The target is Repressor protein C2 from Enterobacterales.

Target sequence: MATLFTIENGNISYMTIDIHDRIRSKRKELMLTQNQVAKILGISRVSVTKWENGNSKPDGEHLHLLANVLNCSAEWLLYGEQSSNYDDSKLYHLPSVIMRRLPLLSWEQVSKWDGKTPIVEMDDIDTWMESMADTLPSGFMMLVKGDSMANPYGVPSIPDGSKILVDPEYSRIEDLNGKIVVIQLANSTEPTIKKLSIDGPNMYLLPLNPSFKIIEVNGDYVIKGRVTKIIQELL

Starting binder sequence: SDPERAARIARRIRRIALRARDLSERPRQRARQRLFAIIDNDVPGEGQSLEARTILASAVKAFLRIMREGEEADRRRRRRS

Here is the predicted structure of the unmutated complex.
Amino acid sequence: MATLFTIENGNISYMTIDIHDRIRSKRKELMLTQNQVAKILGISRVSVTKWENGNSKPDGEHLHLLANVLNCSAEWLLYGEQSSNYDDSKLYHLPSVIMRRLPLLSWEQVSKWDGKTPIVEMDDIDTWMESMADTLPSGFMMLVKGDSMANPYGVPSIPDGSKILVDPEYSRIEDLNGKIVVIQLANSTEPTIKKLSIDGPNMYLLPLNPSFKIIEVNGDYVIKGRVTKIIQELL
Amino acid sequence: SDPERAARIARRIRRIALRARDLSERPRQRARQRLFAIIDNDVPGEGQSLEARTILASAVKAFLRIMREGEEADRRRRRRS
Repeated sequence: MATLFTIENGNISYMTIDIHDRIRSKRKELMLTQNQVAKILGISRVSVTKWENGNSKPDGEHLHLLANVLNCSAEWLLYGEQSSNYDDSKLYHLPSVIMRRLPLLSWEQVSKWDGKTPIVEMDDIDTWMESMADTLPSGFMMLVKGDSMANPYGVPSIPDGSKILVDPEYSRIEDLNGKIVVIQLANSTEPTIKKLSIDGPNMYLLPLNPSFKIIEVNGDYVIKGRVTKIIQELL
Repeated sequence: SDPERAARIARRIRRIALRARDLSERPRQRARQRLFAIIDNDVPGEGQSLEARTILASAVKAFLRIMREGEEADRRRRRRS
């Protein structure tokens, strides 16, 4: 069916821009070929051509993967300017059919990481863990060692051998008050997992296990991220 | 395996972006050319698992974000000069 460009009574000056136009325009802006997009998405080049010509629409997992490749939101692809009332960060919280594997990092790898730049240096990330929960774009997992967060008297408790999901992204340190964090003090060779407590000018690291001592933060530190989920396997 | 290969490719992509981030426009353009070469030559295309495709799409997104951050930083420096 041919689409006509019409101007009636001055109310419409230009053709309506649809999802196929947004896909084509964004791809060209990023200087990606249709074949490059297809290779990343694991589909045929013809499929991308059909999306851009309006002969089909991306659905389900293809829409979310395409939004990632084009560095935009799935909502913007679908609706364009009608998504202007949406914060792009909120689309990361929508349910997704895309399952992700997150890197399982050793304590040494986390120690080497500065807490801010994406981890791209490690050829030795050997283990990737499947995530069934809402996934953060830059999250990682760790295997907990030690008992300082093993709370015998209640919840939350993070016993030795638990896996944790860590979100490295935060805006301000004050937003982490009362949260469980992975943090490395300048005087330590390894990070630690503690509850962060900010009390006026003072900062403390609280273990959930009362047999361990509270640590006052007196020097430099690096926050590696906030613990968002705890996964325990019962043997 | 398929996700492990995708992860190695993704690490290369992210490394290229980070090394070029704080440089000028020409090094960042060369980084884009390296990305395109990796996609053209090293990404298998059809037959990849969902996990592999997700890993690669995320890495390309991160690359593009890092390039944009570098371009914005350059503009701020030029306006302050």

All structures and changes in binding described here are computed predictions, and none has been checked by experiment.

The first variant changes S to N at position 58, in binder helix 3, and predicted affinity stays about the same. Serine has no consistent partner, whereas asparagine hydrogen-bonds to target N68. Elsewhere, binder V60 gains contact with target V69 and binder K61 loses contact with target N71, so gains and losses may cancel. The starting design remains the parent, meaning the best design so far, from which each variant is made and against which it is judged.

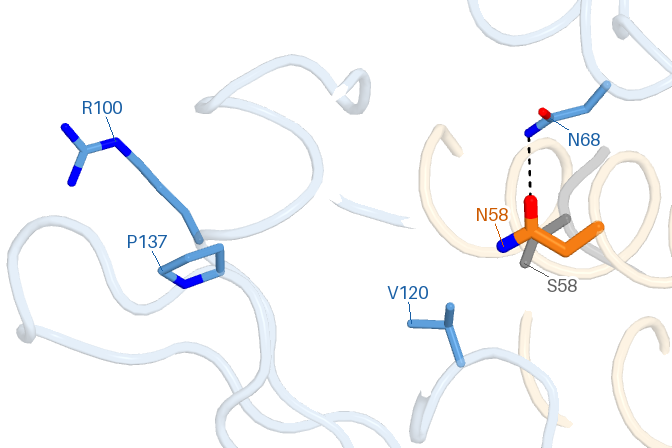
S to N at position 58, with the old side chain gray, the new one orange and target N68, R100, V120 and P137 blue. These views use one predicted model apiece and draw its polar contacts as dashes; the text follows the consensus of the predictions, so the two can differ.

Q to D at position 48, in the loop between binder helices 2 and 3, is predicted to destabilize the complex. Glutamine hydrogen-bonds to the backbone of target K39, while aspartate only grazes that residue and the binder shifts. Being shorter and lacking an amide donor, aspartate probably cannot reproduce the bond. The parent keeps Q48.

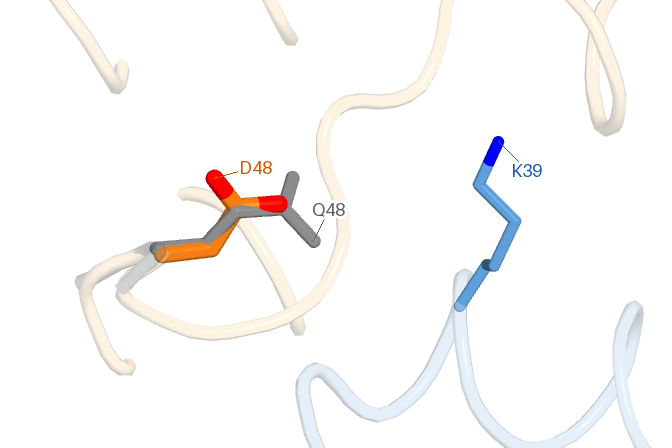
Q to D at position 48 near target K39, with the parent overlaid on the variant.

With R to Q at position 65, in helix 3, predicted affinity increases. Both side chains make only marginal contact with target N71, so the local contacts do not explain the gain, although the binder repositions. This variant becomes the parent.

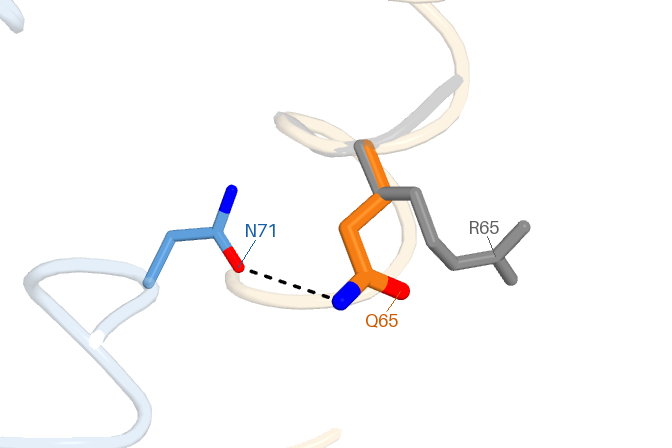
R to Q at position 65 near target N71, with the parent overlaid on the variant.

R to Q at position 68, a turn further along helix 3, is predicted to stabilize the complex. Arginine has no persistent target contact, and glutamine just reaches target N71. So light a touch suggests that removing charge or bulk may matter more than the new contact. The parent now carries Q65 and Q68.

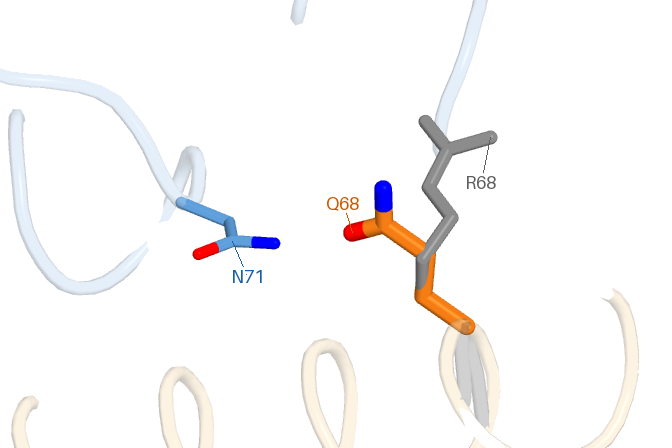
R to Q at position 68 near target N71, with the parent overlaid on the variant.

In helix 1, R to E at position 11 leaves predicted affinity essentially unchanged. Arginine lies against target D123, and glutamate keeps no regular contact. Tolerance of a charge reversal beside an acidic residue implies that this pairing contributes little. R11 is retained.

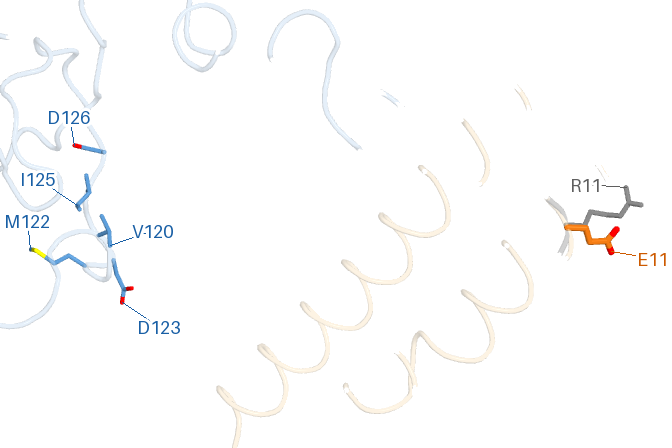
R to E at position 11, with target V120, M122, D123, I125 and D126.

A to L at position 7, also in helix 1, is predicted to be neutral. Neither residue engages the target consistently, so the added hydrophobic surface apparently goes unused. The parent stays the same.

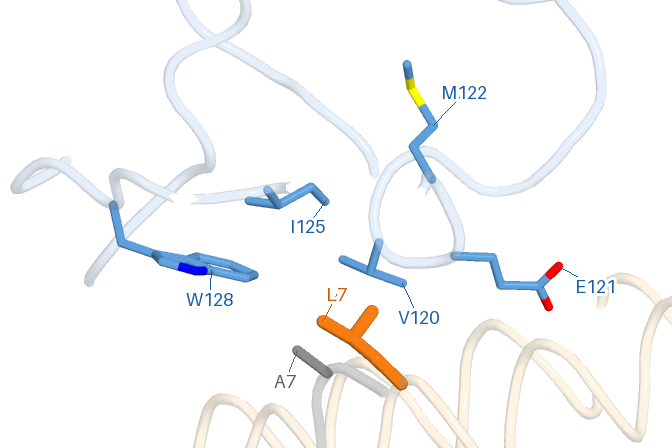
A to L at position 7, with target V120, E121, M122, I125 and W128.

The substitution of K to L at position 61, in helix 3, is predicted to destabilize the complex strongly. Leucine rests against target N68 and N71 just as lysine does, so the contacts leave the loss unexplained. A flexible, charged side chain may suit these polar amides better than a branched hydrocarbon. K61 is kept.

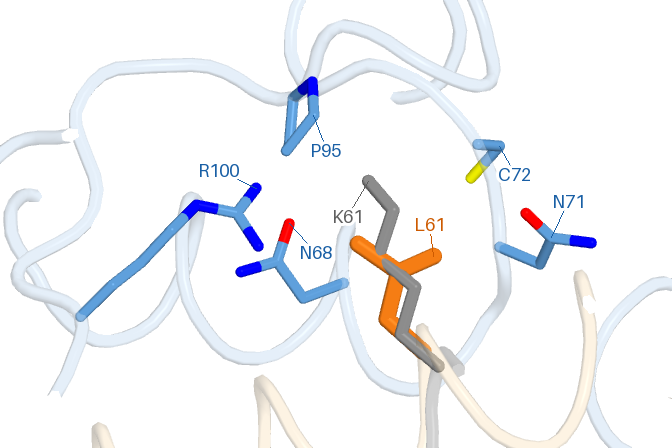
K to L at position 61, with target N68, N71, C72, P95 and R100.

For D to Y at position 40, in helix 2, predicted affinity decreases sharply. Aspartate sits against target Q36 and hydrogen-bonds to it, while its backbone bonds to target K39. The tyrosine variant cannot be placed reliably on the target, leaving its contacts unknown. The ring may be too large for this close polar fit, and D40 stays.

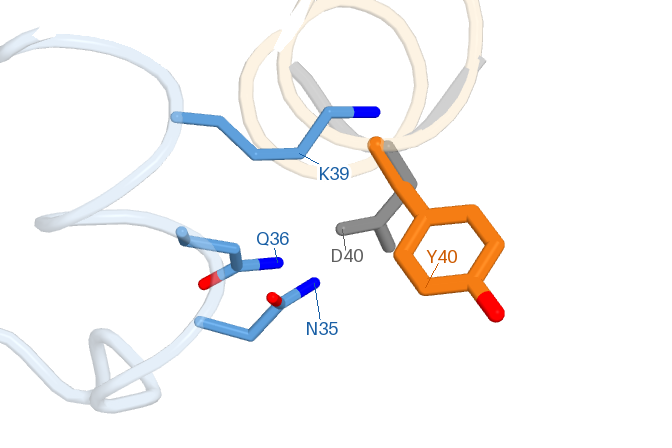
D to Y at position 40, overlaid on the parent's pose, with target N35, Q36 and K39.

V to N at position 43, in the loop after helix 2, produces a large decrease in predicted affinity. Valine leans on target K39 and hydrogen-bonds to it through the binder backbone. Asparagine still touches this lysine but bonds to its backbone instead, and the hydrogen bonds from binder I39 and Q48 disappear. The new amide appears to disrupt a network worth more than the bond it adds, and it is not carried forward.

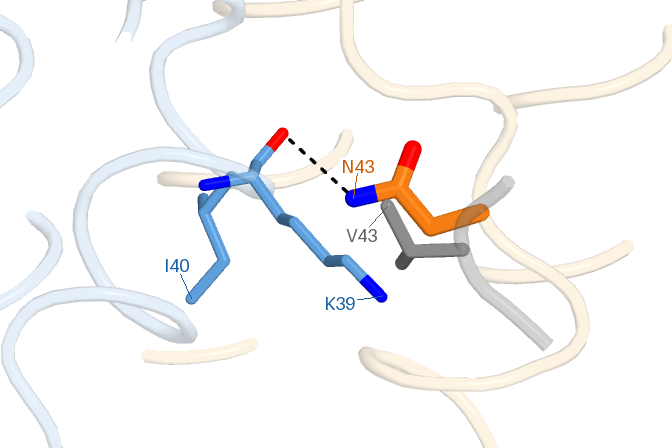
V to N at position 43, with target K39 and I40.

A to W at position 57, in helix 3, is predicted to destabilize the complex severely. In the parent, alanine fits against target L65, whereas the variant has no dependable bound arrangement. The helix probably runs too close to the target here to admit an indole ring. The parent keeps A57.

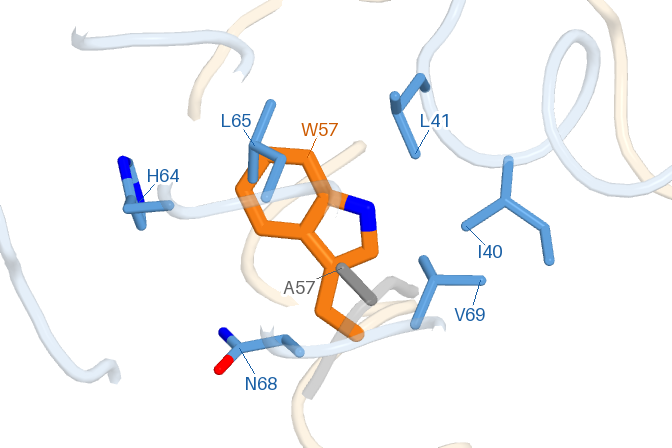
A to W at position 57, overlaid on the parent's pose, with target I40, L41, H64, L65, N68 and V69.

Q to R at position 65 restores the starting residue in helix 3, and predicted affinity decreases. Glutamine only brushes target N71, while arginine lies against it and forms a hydrogen bond, so closer contact does not account for the result. The preference for Q65 holds with either R or Q at binder position 68, perhaps reflecting a cost of arginine's charge or length. Q65 remains.

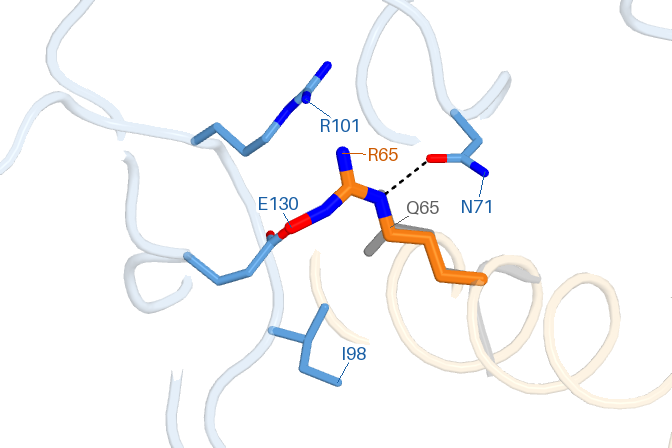
Q to R at position 65, with target N71, I98, R101 and E130 and the parent overlaid on the variant.

In the loop, V to D at position 43 is predicted to destabilize the complex greatly. Valine's nonpolar contact and backbone bond with target K39 give way to an uncertain binding mode, even though aspartate could in principle pair with lysine. Together with the asparagine variant, this suggests that the position needs a hydrophobic side chain. V43 is retained.

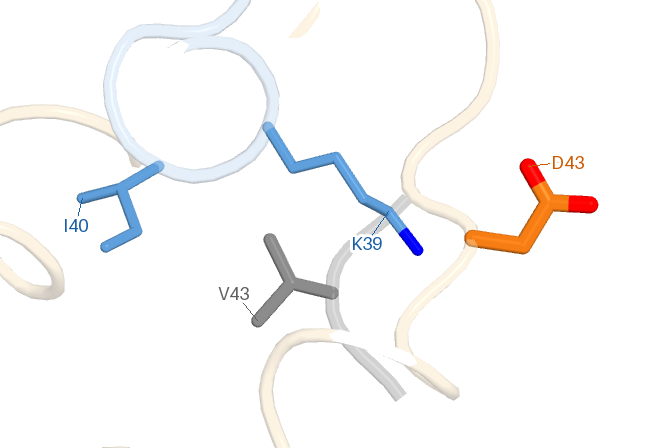
V to D at position 43, overlaid on the parent's pose, with target K39 and I40.

With A to Y at position 57, predicted affinity decreases steeply. Alanine's methyl group meets target L65, but the tyrosine variant yields no trustworthy placement. Tyrosine and tryptophan share bulk, which supports crowding as the likely cause. The parent is unchanged.

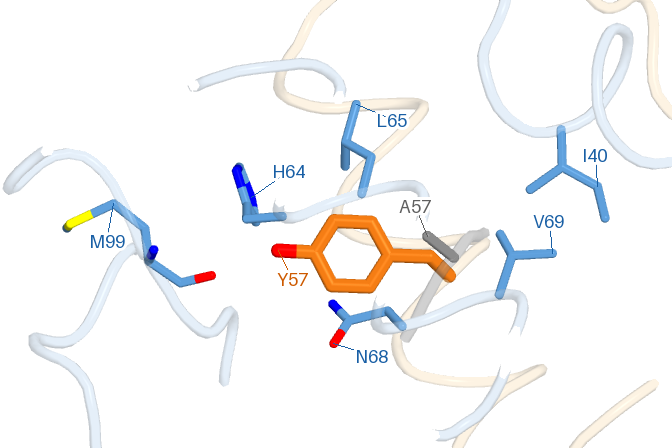
A to Y at position 57, overlaid on the parent's pose, with target I40, H64, L65, N68, V69 and M99.

R to Y at position 14, in helix 1, has no appreciable effect on predicted affinity. Arginine lacks a stable partner, whereas tyrosine contacts target L94. The binder also shifts, bringing its R11 against target W128 and its I66 against target Y92. These additions seem to offer no net benefit, and the substitution is dropped.

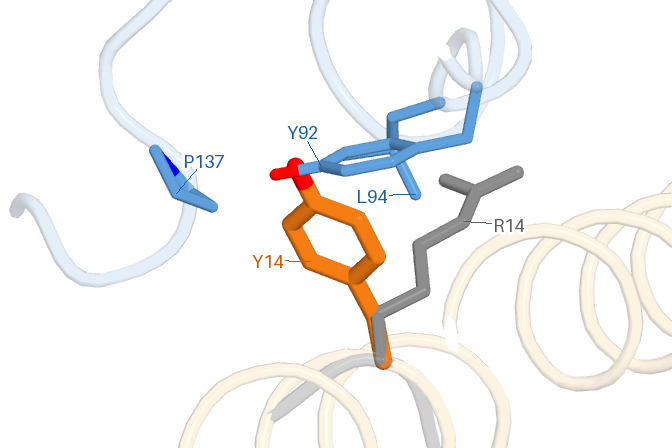
R to Y at position 14, with target Y92, L94 and P137 and the parent overlaid on the variant.

Near the start of helix 1, E to N at position 4 is predicted neither to stabilize nor to destabilize the complex. Glutamate makes no lasting contact, while asparagine hydrogen-bonds to target W128 and the backbone of target I125. Binder P3 also meets that tryptophan, and binder R11 bonds to the target backbone at E121 and M122. Such bonds may merely replace those made with water. E4 stays.

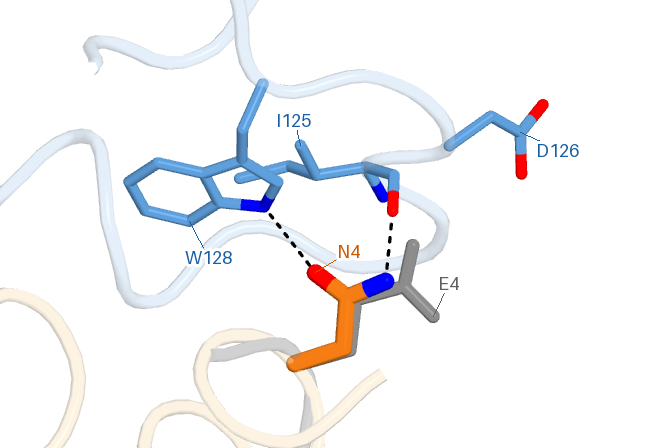
E to N at position 4, with target I125, D126 and W128 and the parent overlaid on the variant.

L to F at position 18, in helix 1, decreases predicted affinity. Leucine does not regularly touch the target, whereas phenylalanine settles against target P118 and V120 as the binder moves. That movement may compromise the fit elsewhere, though the contacts do not establish this. The parent retains L18.

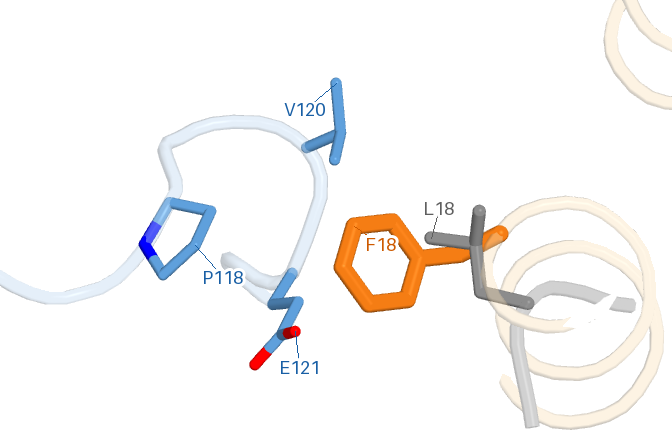
L to F at position 18, with target P118, V120 and E121.

In helix 2, F to N at position 36 is predicted to destabilize the complex. The phenyl ring covers target M31, L32 and Q36, of which asparagine reaches only Q36. The small polar side chain probably leaves the hydrophobic methionine and leucine uncovered. Binder F36 is kept.

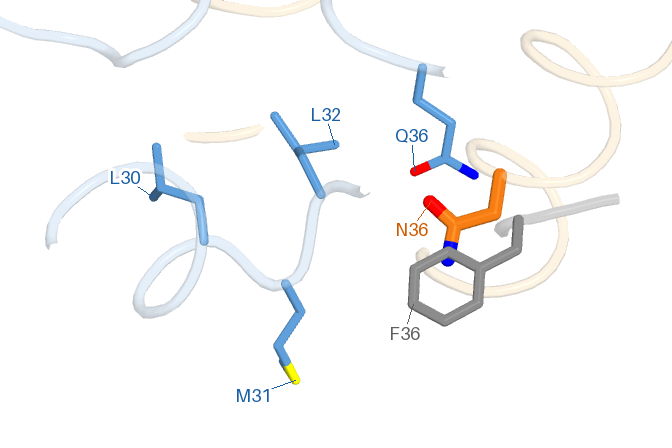
F to N at position 36, with target L30, M31, L32 and Q36.

For L to F at position 64, in helix 3, predicted affinity increases. Leucine contacts target L30 and N71, and phenylalanine preserves both while extending to target L32. The larger ring plausibly buries more of the hydrophobic patch that binder F36 also occupies. This variant becomes the parent.

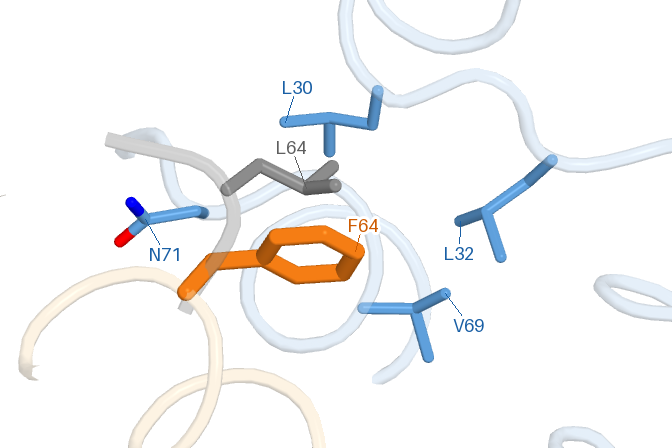
L to F at position 64, with target L30, L32, V69 and N71.

The best design overall combines L to F at position 64 with R to Q at positions 65 and 68. Its predicted affinity is far higher than that of the starting binder, and its interface is modelled with confidence.

Final binder sequence: SDPERAARIARRIRRIALRARDLSERPRQRARQRLFAIIDNDVPGEGQSLEARTILASAVKAFFQIMQEGEEADRRRRRRS

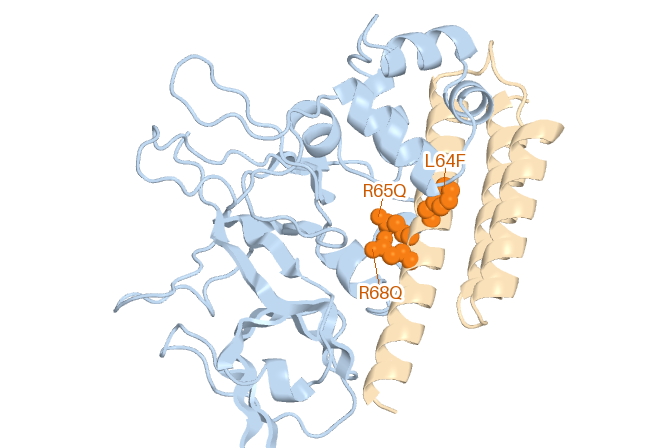
The final complex, with the target pale blue, the binder pale orange and the side chains that differ from the start as orange spheres.

The predictions favor a binder that holds this target through helix 2, helix 3 and the loop between them. Aromatic rings at binder positions 36 and 64 suit the hydrophobic patch of target L30, M31 and L32, with binder I39 and V60 against target I40. Around target Q36 and K39, the preferred binder residues are a short polar D40, a nonpolar V43 and a Q48 able to hydrogen-bond to the target backbone. Binder E46, L50 and R53 extend the interface but were not varied. Along helix 3, the predictions favor a small residue at 57, lysine over leucine at 61, and neutral glutamine over arginine at 65 and 68.

They disfavor large aromatics at binder positions 40 and 57, asparagine or aspartate at 43, a short acid at 48 and a small polar residue at 36. Added contacts from helix 1 bring no predicted gain, and phenylalanine at position 18 brings a loss.